Side-chain swaps in a nanobody against the molybdopterin synthase sulfur carrier subunit

The nanobody covered a patch of strands and adjoining loops on the molybdopterin synthase sulfur carrier subunit from Alphaproteobacteria. Phenylalanines, a proline and an isoleucine gave this surface a hydrophobic character, with acidic and polar side chains alongside. All structures and outcomes here were computed, and nothing was measured at the bench.

Target sequence: MITCVYFAWVREGIGCESETIAPPADCTSLADIIHWLKGQSPGHHRVLADPSALRFAINLDHATLESPIREGDELAIFPPITGG

Starting nanobody: EVQLLESGGGLVQAGDSLRLSCAASGRTSSIKQMGWFRQAPGKEREFVAAISWSDGSTYYADSVKGRFTISRDNAKNTVYLQMNSLKPEDTAIYYCAAGLTRFRELLKYAEFVNYWGQGTQVTVSS

Folding the sequences together gives this model.
């Protein structure tokens, strides 16, 4: 189980601020998780279509699409921080 | 789903102390961080302080370091802001903030705060 947390237009497009997901066991990287999430609804597909427009954190740290993701992790998905 | 209720604001003189409280209710199990922002007249909300629920680690805006202390109640769901050595420039509405992610960088930005309180006025006279 992985907890996803969504912010700003990511939250609005997906339609919830958080969700718990149970991806297939072969989803071991963030890229795998994003691909799988795109299939969950039209909102997920639209919001996650271009991951380069997004930023990710796993637990306490920034993440990239190559980052490993494990059972019990928290995945935050958010737009680039504008600085102000 | 989450409601935040601030208390403890008021009018004080420069050099005085105040203690703000924020009680969270509702679906509080999802909260990962809590903190405080403030908004002076004519300015944007600015980050003041935050505390992580998981390990109790704290961080502060440079303008308040050494003067303000954020803490939480052992009974959970309540955070406090102890404000010492208050200055007229600390005058603002102080807002409690709650975040749903453990990634603390997001609670530093108002646009990524998940829940806000109603605000409590702090006025520091010279």
């Amino acid at each position: 189980m992985i907890t996803c947390v969504y912010f700003a237009w990511v939250r609005e497009g997906i339609g919830c601020e958080s969700e718990t997901i149970a991806p297939p066991a072969d989803c071991t990287s963030l890229a795998d998780i994003i691909h799988w999430l795109k299939g969950q609804s039209p909102g997920h597909h639209r919001v996650l279509a271009d991951p380069s427009a997004l930023r990710f954190a796993i637990n306490l740290d920034h993440a990239t699409l190559e980052s490993p993701i494990r059972e019990g992790d928290e995945l935050a998905i958010f737009p680039p921080i504008t600085g102000g | 789903e989450v409601q935040l209720l601030e208390s403890g604001g008021g009018l004080v003189q420069a050099g005085d102390s105040l203690r703000l409280s924020c009680a969270a209710s509702g679906r509080t199990s999802s909260i990962k961080q809590m903190g405080w922002f403030r908004q002076a007249p004519g300015k944007e909300r600015e980050f003041v302080a935050a505390i992580s629920w998981s390990d109790g680690s704290t961080y502060y805006a440079d303008s308040v370091k050494g003067r303000f202390t954020i803490s939480r109640d052992n009974a959970k769901n309540t955070v406090y802001l102890q404000m010492n050595s208050l200055k007229p420039e600390d005058t603002a509405i102080y807002y409690c903030a709650a975040g749903l992610t453990r990634f603390r960088e997001l609670l530093k930005y108002a646009e990524f705060v998940n829940y806000w309180g109603q605000g409590t006025q702090v006025t520091v006279s010279s």

Numbering is sequential along each chain and follows no antibody scheme. The starting nanobody made its contacts through CDR3. L100 and Y115 met target E17, T101 and R102 hydrogen-bonded to target E74, and F103, L106, Y109 and F112 spread over the surface around target F7, F78 and I81. Each trial was built on, and compared with, the best design so far, called the reference.

Trial 1 combined Q33→L with Y109→V and outperformed the starting design in silico. Position 33, in CDR1, had no lasting contact with the target before or after. At 109, valine rested against target I81 as tyrosine had, so that contact did not need an aromatic ring. The contacts did not explain the gain, and neither swap was tested alone. Both went into the new reference.

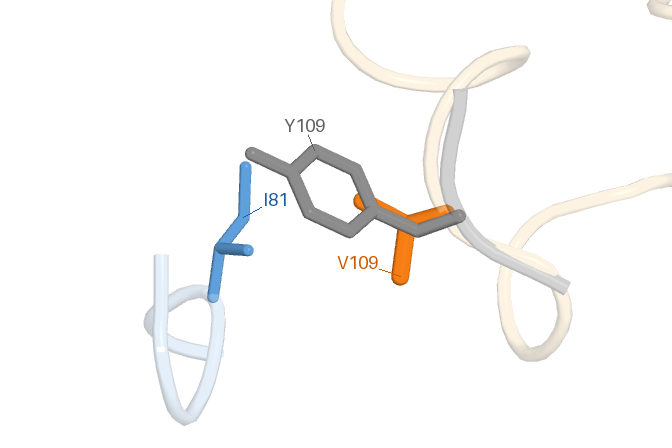
Y109→V beside target I81, with the old side chain in gray, the new one in orange and the target in blue. Here and below, any dashes link polar atoms that lie close in one sampled model; the text counts only contacts that most of the models share.

In trial 2, K32→L and F112→R were predicted to destabilize the complex severely. K32, in CDR1, had only grazed target E74, whereas F112 had lain against target F7, A8, F78, P79 and I81. The variant could not be placed reliably on the target. A charged arginine seemed ill suited to such nonpolar surroundings, although losing the lysine may also have mattered.

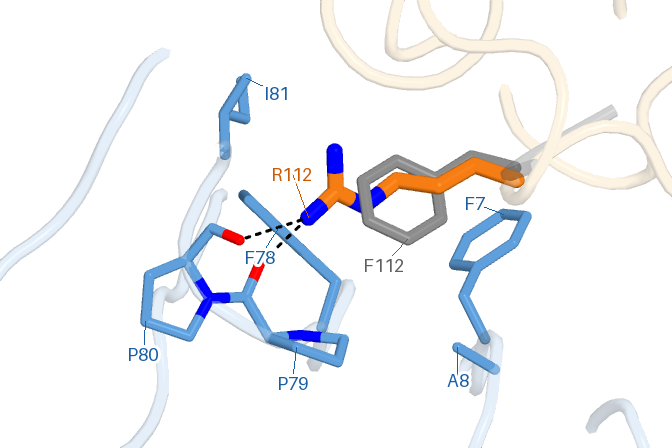
F112→R among target F7, A8, F78, P79 and I81.

Trial 3, Y115→D, gave a much poorer predicted binder. The tyrosine had hydrogen-bonded to target E17, and aspartate kept no steady contact. A short carboxylate cannot normally donate that bond, and it probably repelled the glutamate as well.

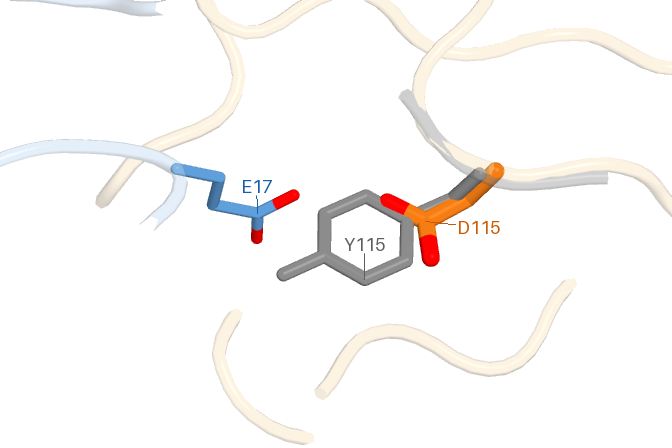
Y115→D near target E17.

T101→S and F103→V, paired in trial 4, were far inferior by the score. T101 had touched target F7 and hydrogen-bonded to target E74, while F103 had nestled among target A57, L60, D61, H62 and F78. No trustworthy arrangement emerged for the variant. Valine was plausibly too short to fill the space left by the ring, but this trial alone could not separate the swaps.

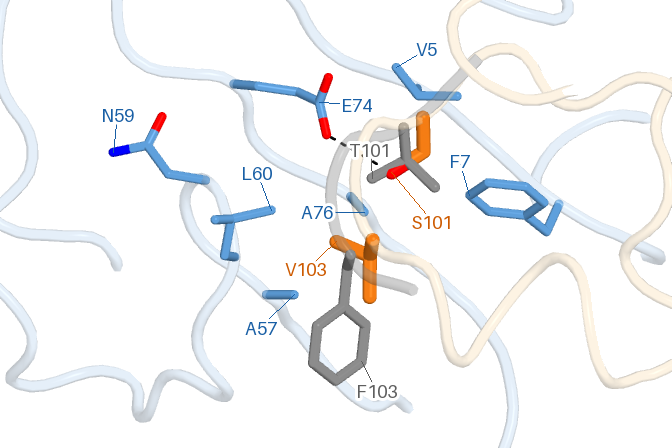
T101→S and F103→V with target F7, A57, L60 and E74.

Trial 5 made the single swap K32→T, which was predicted to weaken binding greatly. The lysine's light touch on target E74 hardly accounted for so large an effect, yet without it the nanobody's placement became uncertain. Its positive charge may have complemented the acidic surface, or its long side chain may have supported the binding loops.

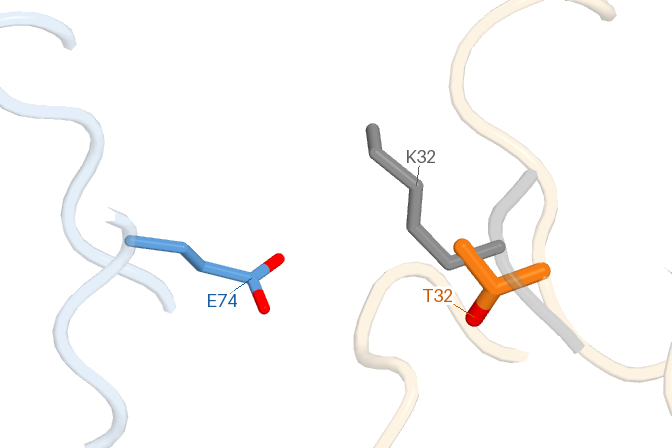
K32→T near target E74.

With N114→Y, trial 6 underperformed badly in silico. N114, in CDR3, had just brushed target F7 and E17, and the tyrosine variant had no well-defined binding mode. A bulky ring may not have fitted there, though the sparse contacts left the cause open.

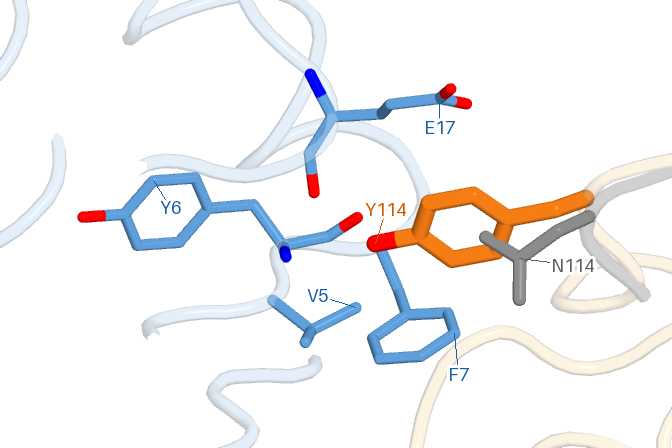
N114→Y overlaid on the earlier design's pose, with target V5, Y6, F7 and E17.

Trial 7 brought together K32→M and L106→G, and the result was a far poorer predicted binder. K32 had sat at the edge of target E74, and L106 had leaned on target F7 and F78. The variant's position was unresolved. Glycine removed a hydrophobic side chain and probably loosened the loop, while methionine kept roughly the length of lysine without its charge. Either could have been responsible.

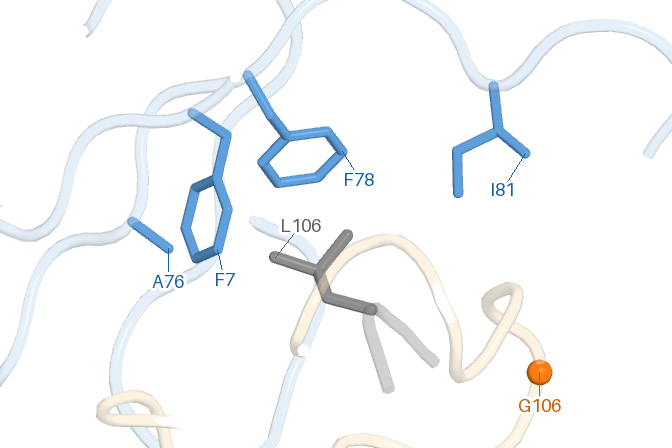
L106→G overlaid on the earlier design's pose, with target F7, A76, F78 and I81.

N114→Q, in trial 8, was inferior by the score, though less drastically than tyrosine had been. Glutamine settled against target F7, where asparagine had only skimmed target F7 and E17. Closer contact therefore did not guarantee a better design. Both swaps at 114 were consistent with limited room, or with a role for asparagine in shaping the loop.

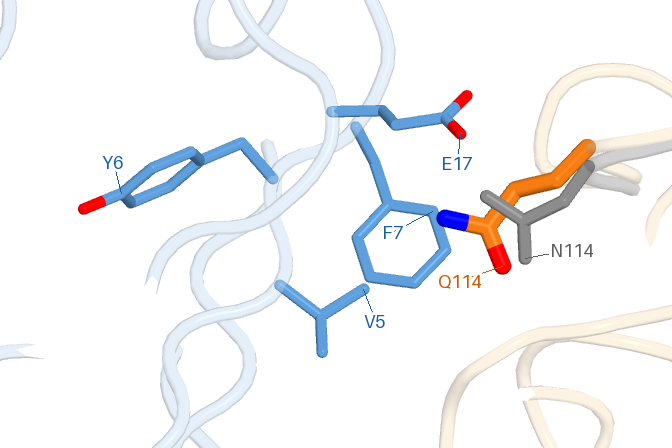
N114→Q beside target V5, Y6, F7 and E17.

Trial 9 introduced F103→M and F112→L, which together were predicted to destabilize the complex greatly. The rings had covered neighboring areas, F103 by the target's L60 loop and F112 by target P79 and I81, with both reaching target F78. The variant yielded no dependable model of the complex. Since both replacements were hydrophobic, ring shape or size probably mattered at one position at least.

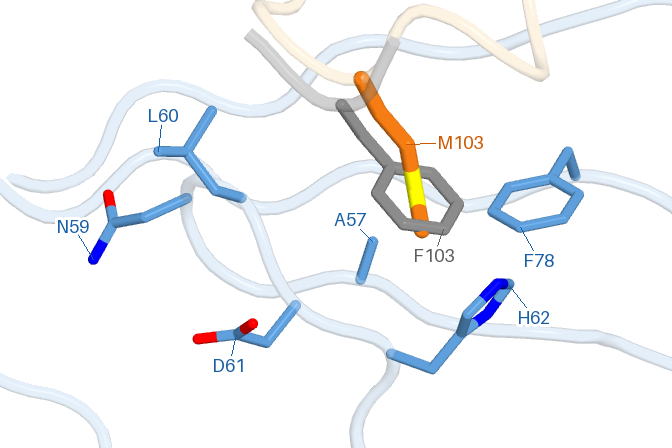
F103→M among target A57, L60, D61, H62 and F78.

The trial 10 pair, F103→S and Y115→L, underperformed the reference by a wide margin in silico. Serine offered little to replace the ring against target A57, L60 and F78, and leucine's side chain could not reproduce the hydrogen bond to target E17. Either loss could explain why the nanobody no longer found a convincing position.

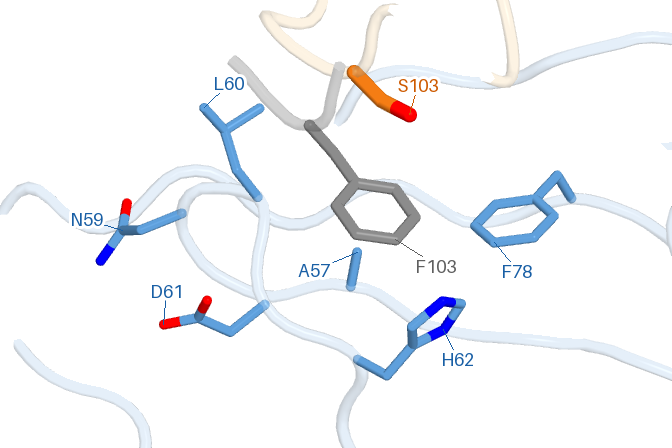
F103→S with target A57, L60, D61, H62 and F78.

Trial 11, R102→K, left predicted binding essentially unchanged. Lysine still lay against target N59 and E74 and kept the backbone hydrogen bond to the latter, but arginine's hydrogen bond to target N59 was gone. That bond appeared dispensable when a long, positive side chain remained. With nothing gained, the reference kept arginine and still carried only the trial 1 swaps.

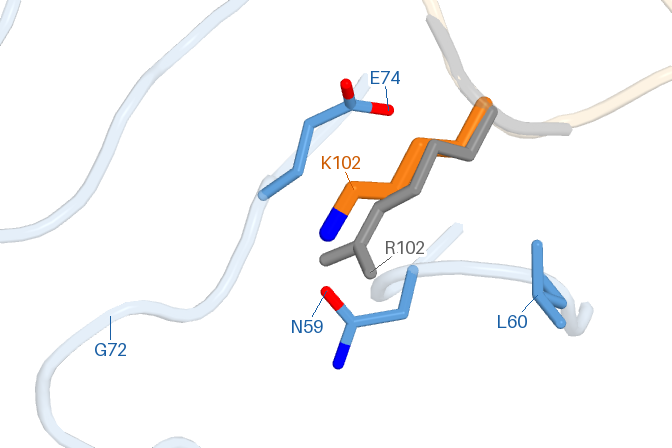
R102→K beside target N59 and E74.

In trial 12, L100→I and Y115→R were predicted to strengthen binding. Isoleucine retained leucine's contact with target E17 and also reached target V5. Arginine replaced the tyrosine's hydrogen bond with a salt bridge to target E17. Taken with the aspartate result, this suggested that position 115 benefited from complementing the glutamate, although the added nonpolar contact at 100 could equally have contributed. Both swaps entered the reference.

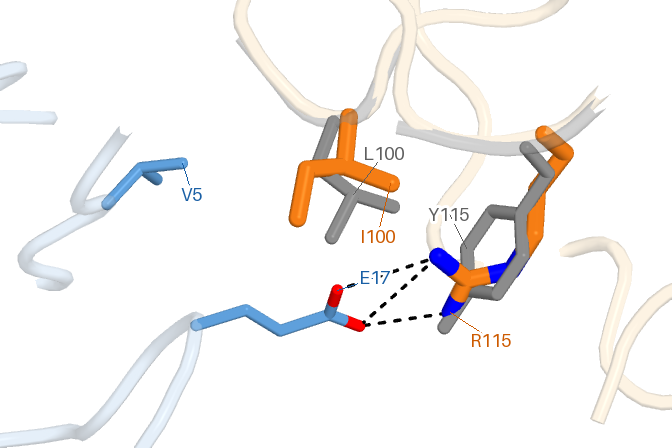
L100→I and Y115→R with target V5 and E17.

Trial 13 tested T101→S alone and produced a better predicted binder, which became the reference. Like threonine, serine touched target F7 and hydrogen-bonded to target E74, so the contacts did not reveal why it helped. Dropping the methyl group may have eased a tight fit. The result also pointed to F103→V as the likelier problem in trial 4, though the background had since changed.

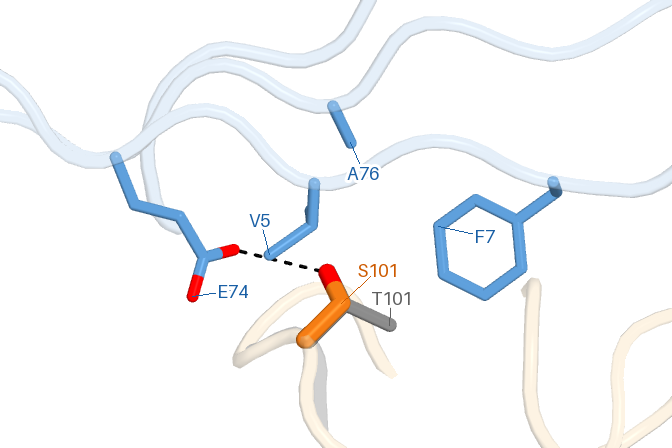
T101→S among target V5, F7, E74 and A76.

F103→I with N114→R made trial 14 far inferior by the score. In the reference, F103 still sat between the target's L60 loop and F78, and N114 only just reached target F7 and E17. The variant's contacts could not be assigned with confidence. A branched side chain may have been a poor substitute for the flat ring, and a larger residue at 114 had already proved costly on its own.

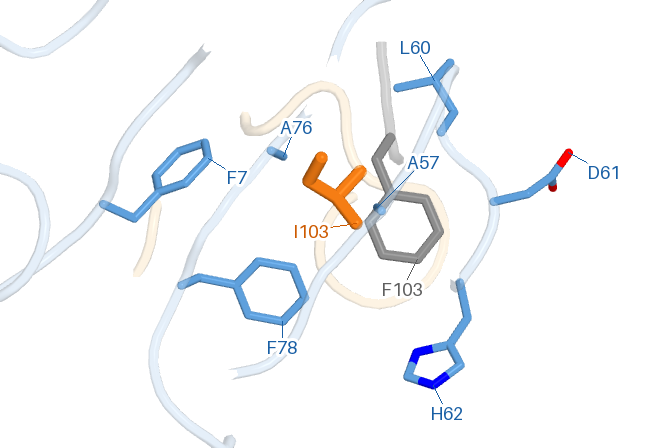
F103→I among target A57, L60, D61, H62 and F78.

Trial 15, R102→W, was predicted to weaken binding sharply. Arginine had lain along target N59 and E74, hydrogen-bonding to both, whereas the tryptophan variant had no reliable placement. Given that lysine had been tolerated, the likely causes were the loss of positive charge beside the glutamate or the rigid bulk of the indole.

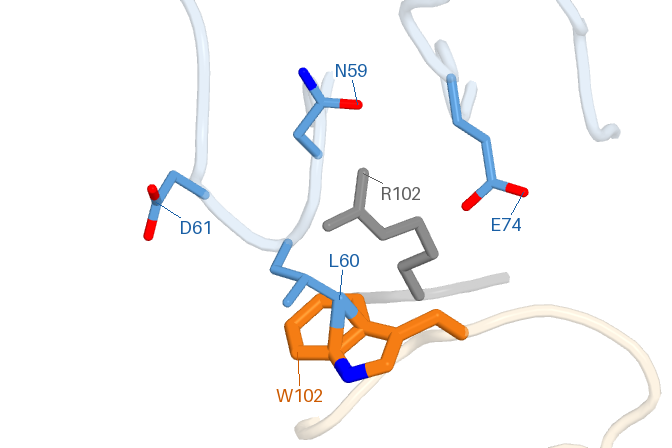
R102→W beside target N59, L60, D61 and E74.

Trial 16 joined R102→K to L106→Y and underperformed heavily in silico. R102 had engaged target N59 and E74, and L106 had fitted against target F7 and F78, but how the variant would sit was unclear. Lysine had been about neutral in an earlier background, so suspicion fell on tyrosine, which was perhaps too large or too polar for the leucine's place. Neither swap was kept.

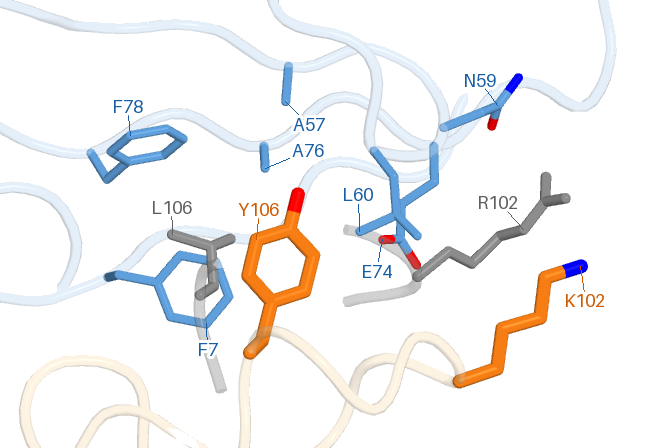
R102→K and L106→Y with target F7, N59, E74 and F78.

The best design overall came from trial 13 and carried Q33→L, L100→I, T101→S, Y109→V and Y115→R. It was a far better predicted binder than the start, with a confidently modelled interface in which its E111 also rested on target A8.

Final nanobody: EVQLLESGGGLVQAGDSLRLSCAASGRTSSIKLMGWFRQAPGKEREFVAAISWSDGSTYYADSVKGRFTISRDNAKNTVYLQMNSLKPEDTAIYYCAAGISRFRELLKVAEFVNRWGQGTQVTVSS

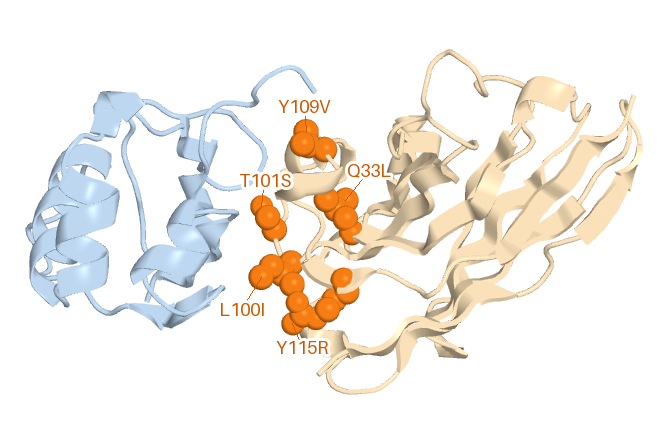
The whole final complex, with the target in pale blue, the nanobody in pale orange and the side chains that differ from the start as orange spheres.

For this target, the predictions favored a CDR3 with a closely fitted hydrophobic center: phenylalanine at 103 against the target's L60 loop and F78, leucine at 106 on target F7 and F78, and phenylalanine at 112 reaching from target F7 to I81. Valine at 109 was enough to cover target I81, and isoleucine at 100 reached target V5. Around that center they favored partners for the target's glutamates, namely a small hydroxyl side chain at 101 and arginine or lysine at 102 for target E74, and a hydrogen-bond donor at 115 for target E17, arginine in the best design.

The swaps disfavored on their own were aspartate at 115, tryptophan at 102, threonine at 32, and glutamine or tyrosine at 114, so K32 and N114 were worth keeping despite their slight contacts. Every variant that replaced F103, L106 or F112 was also a much poorer predicted binder, which argued for leaving them alone, although each of those variants carried a second swap.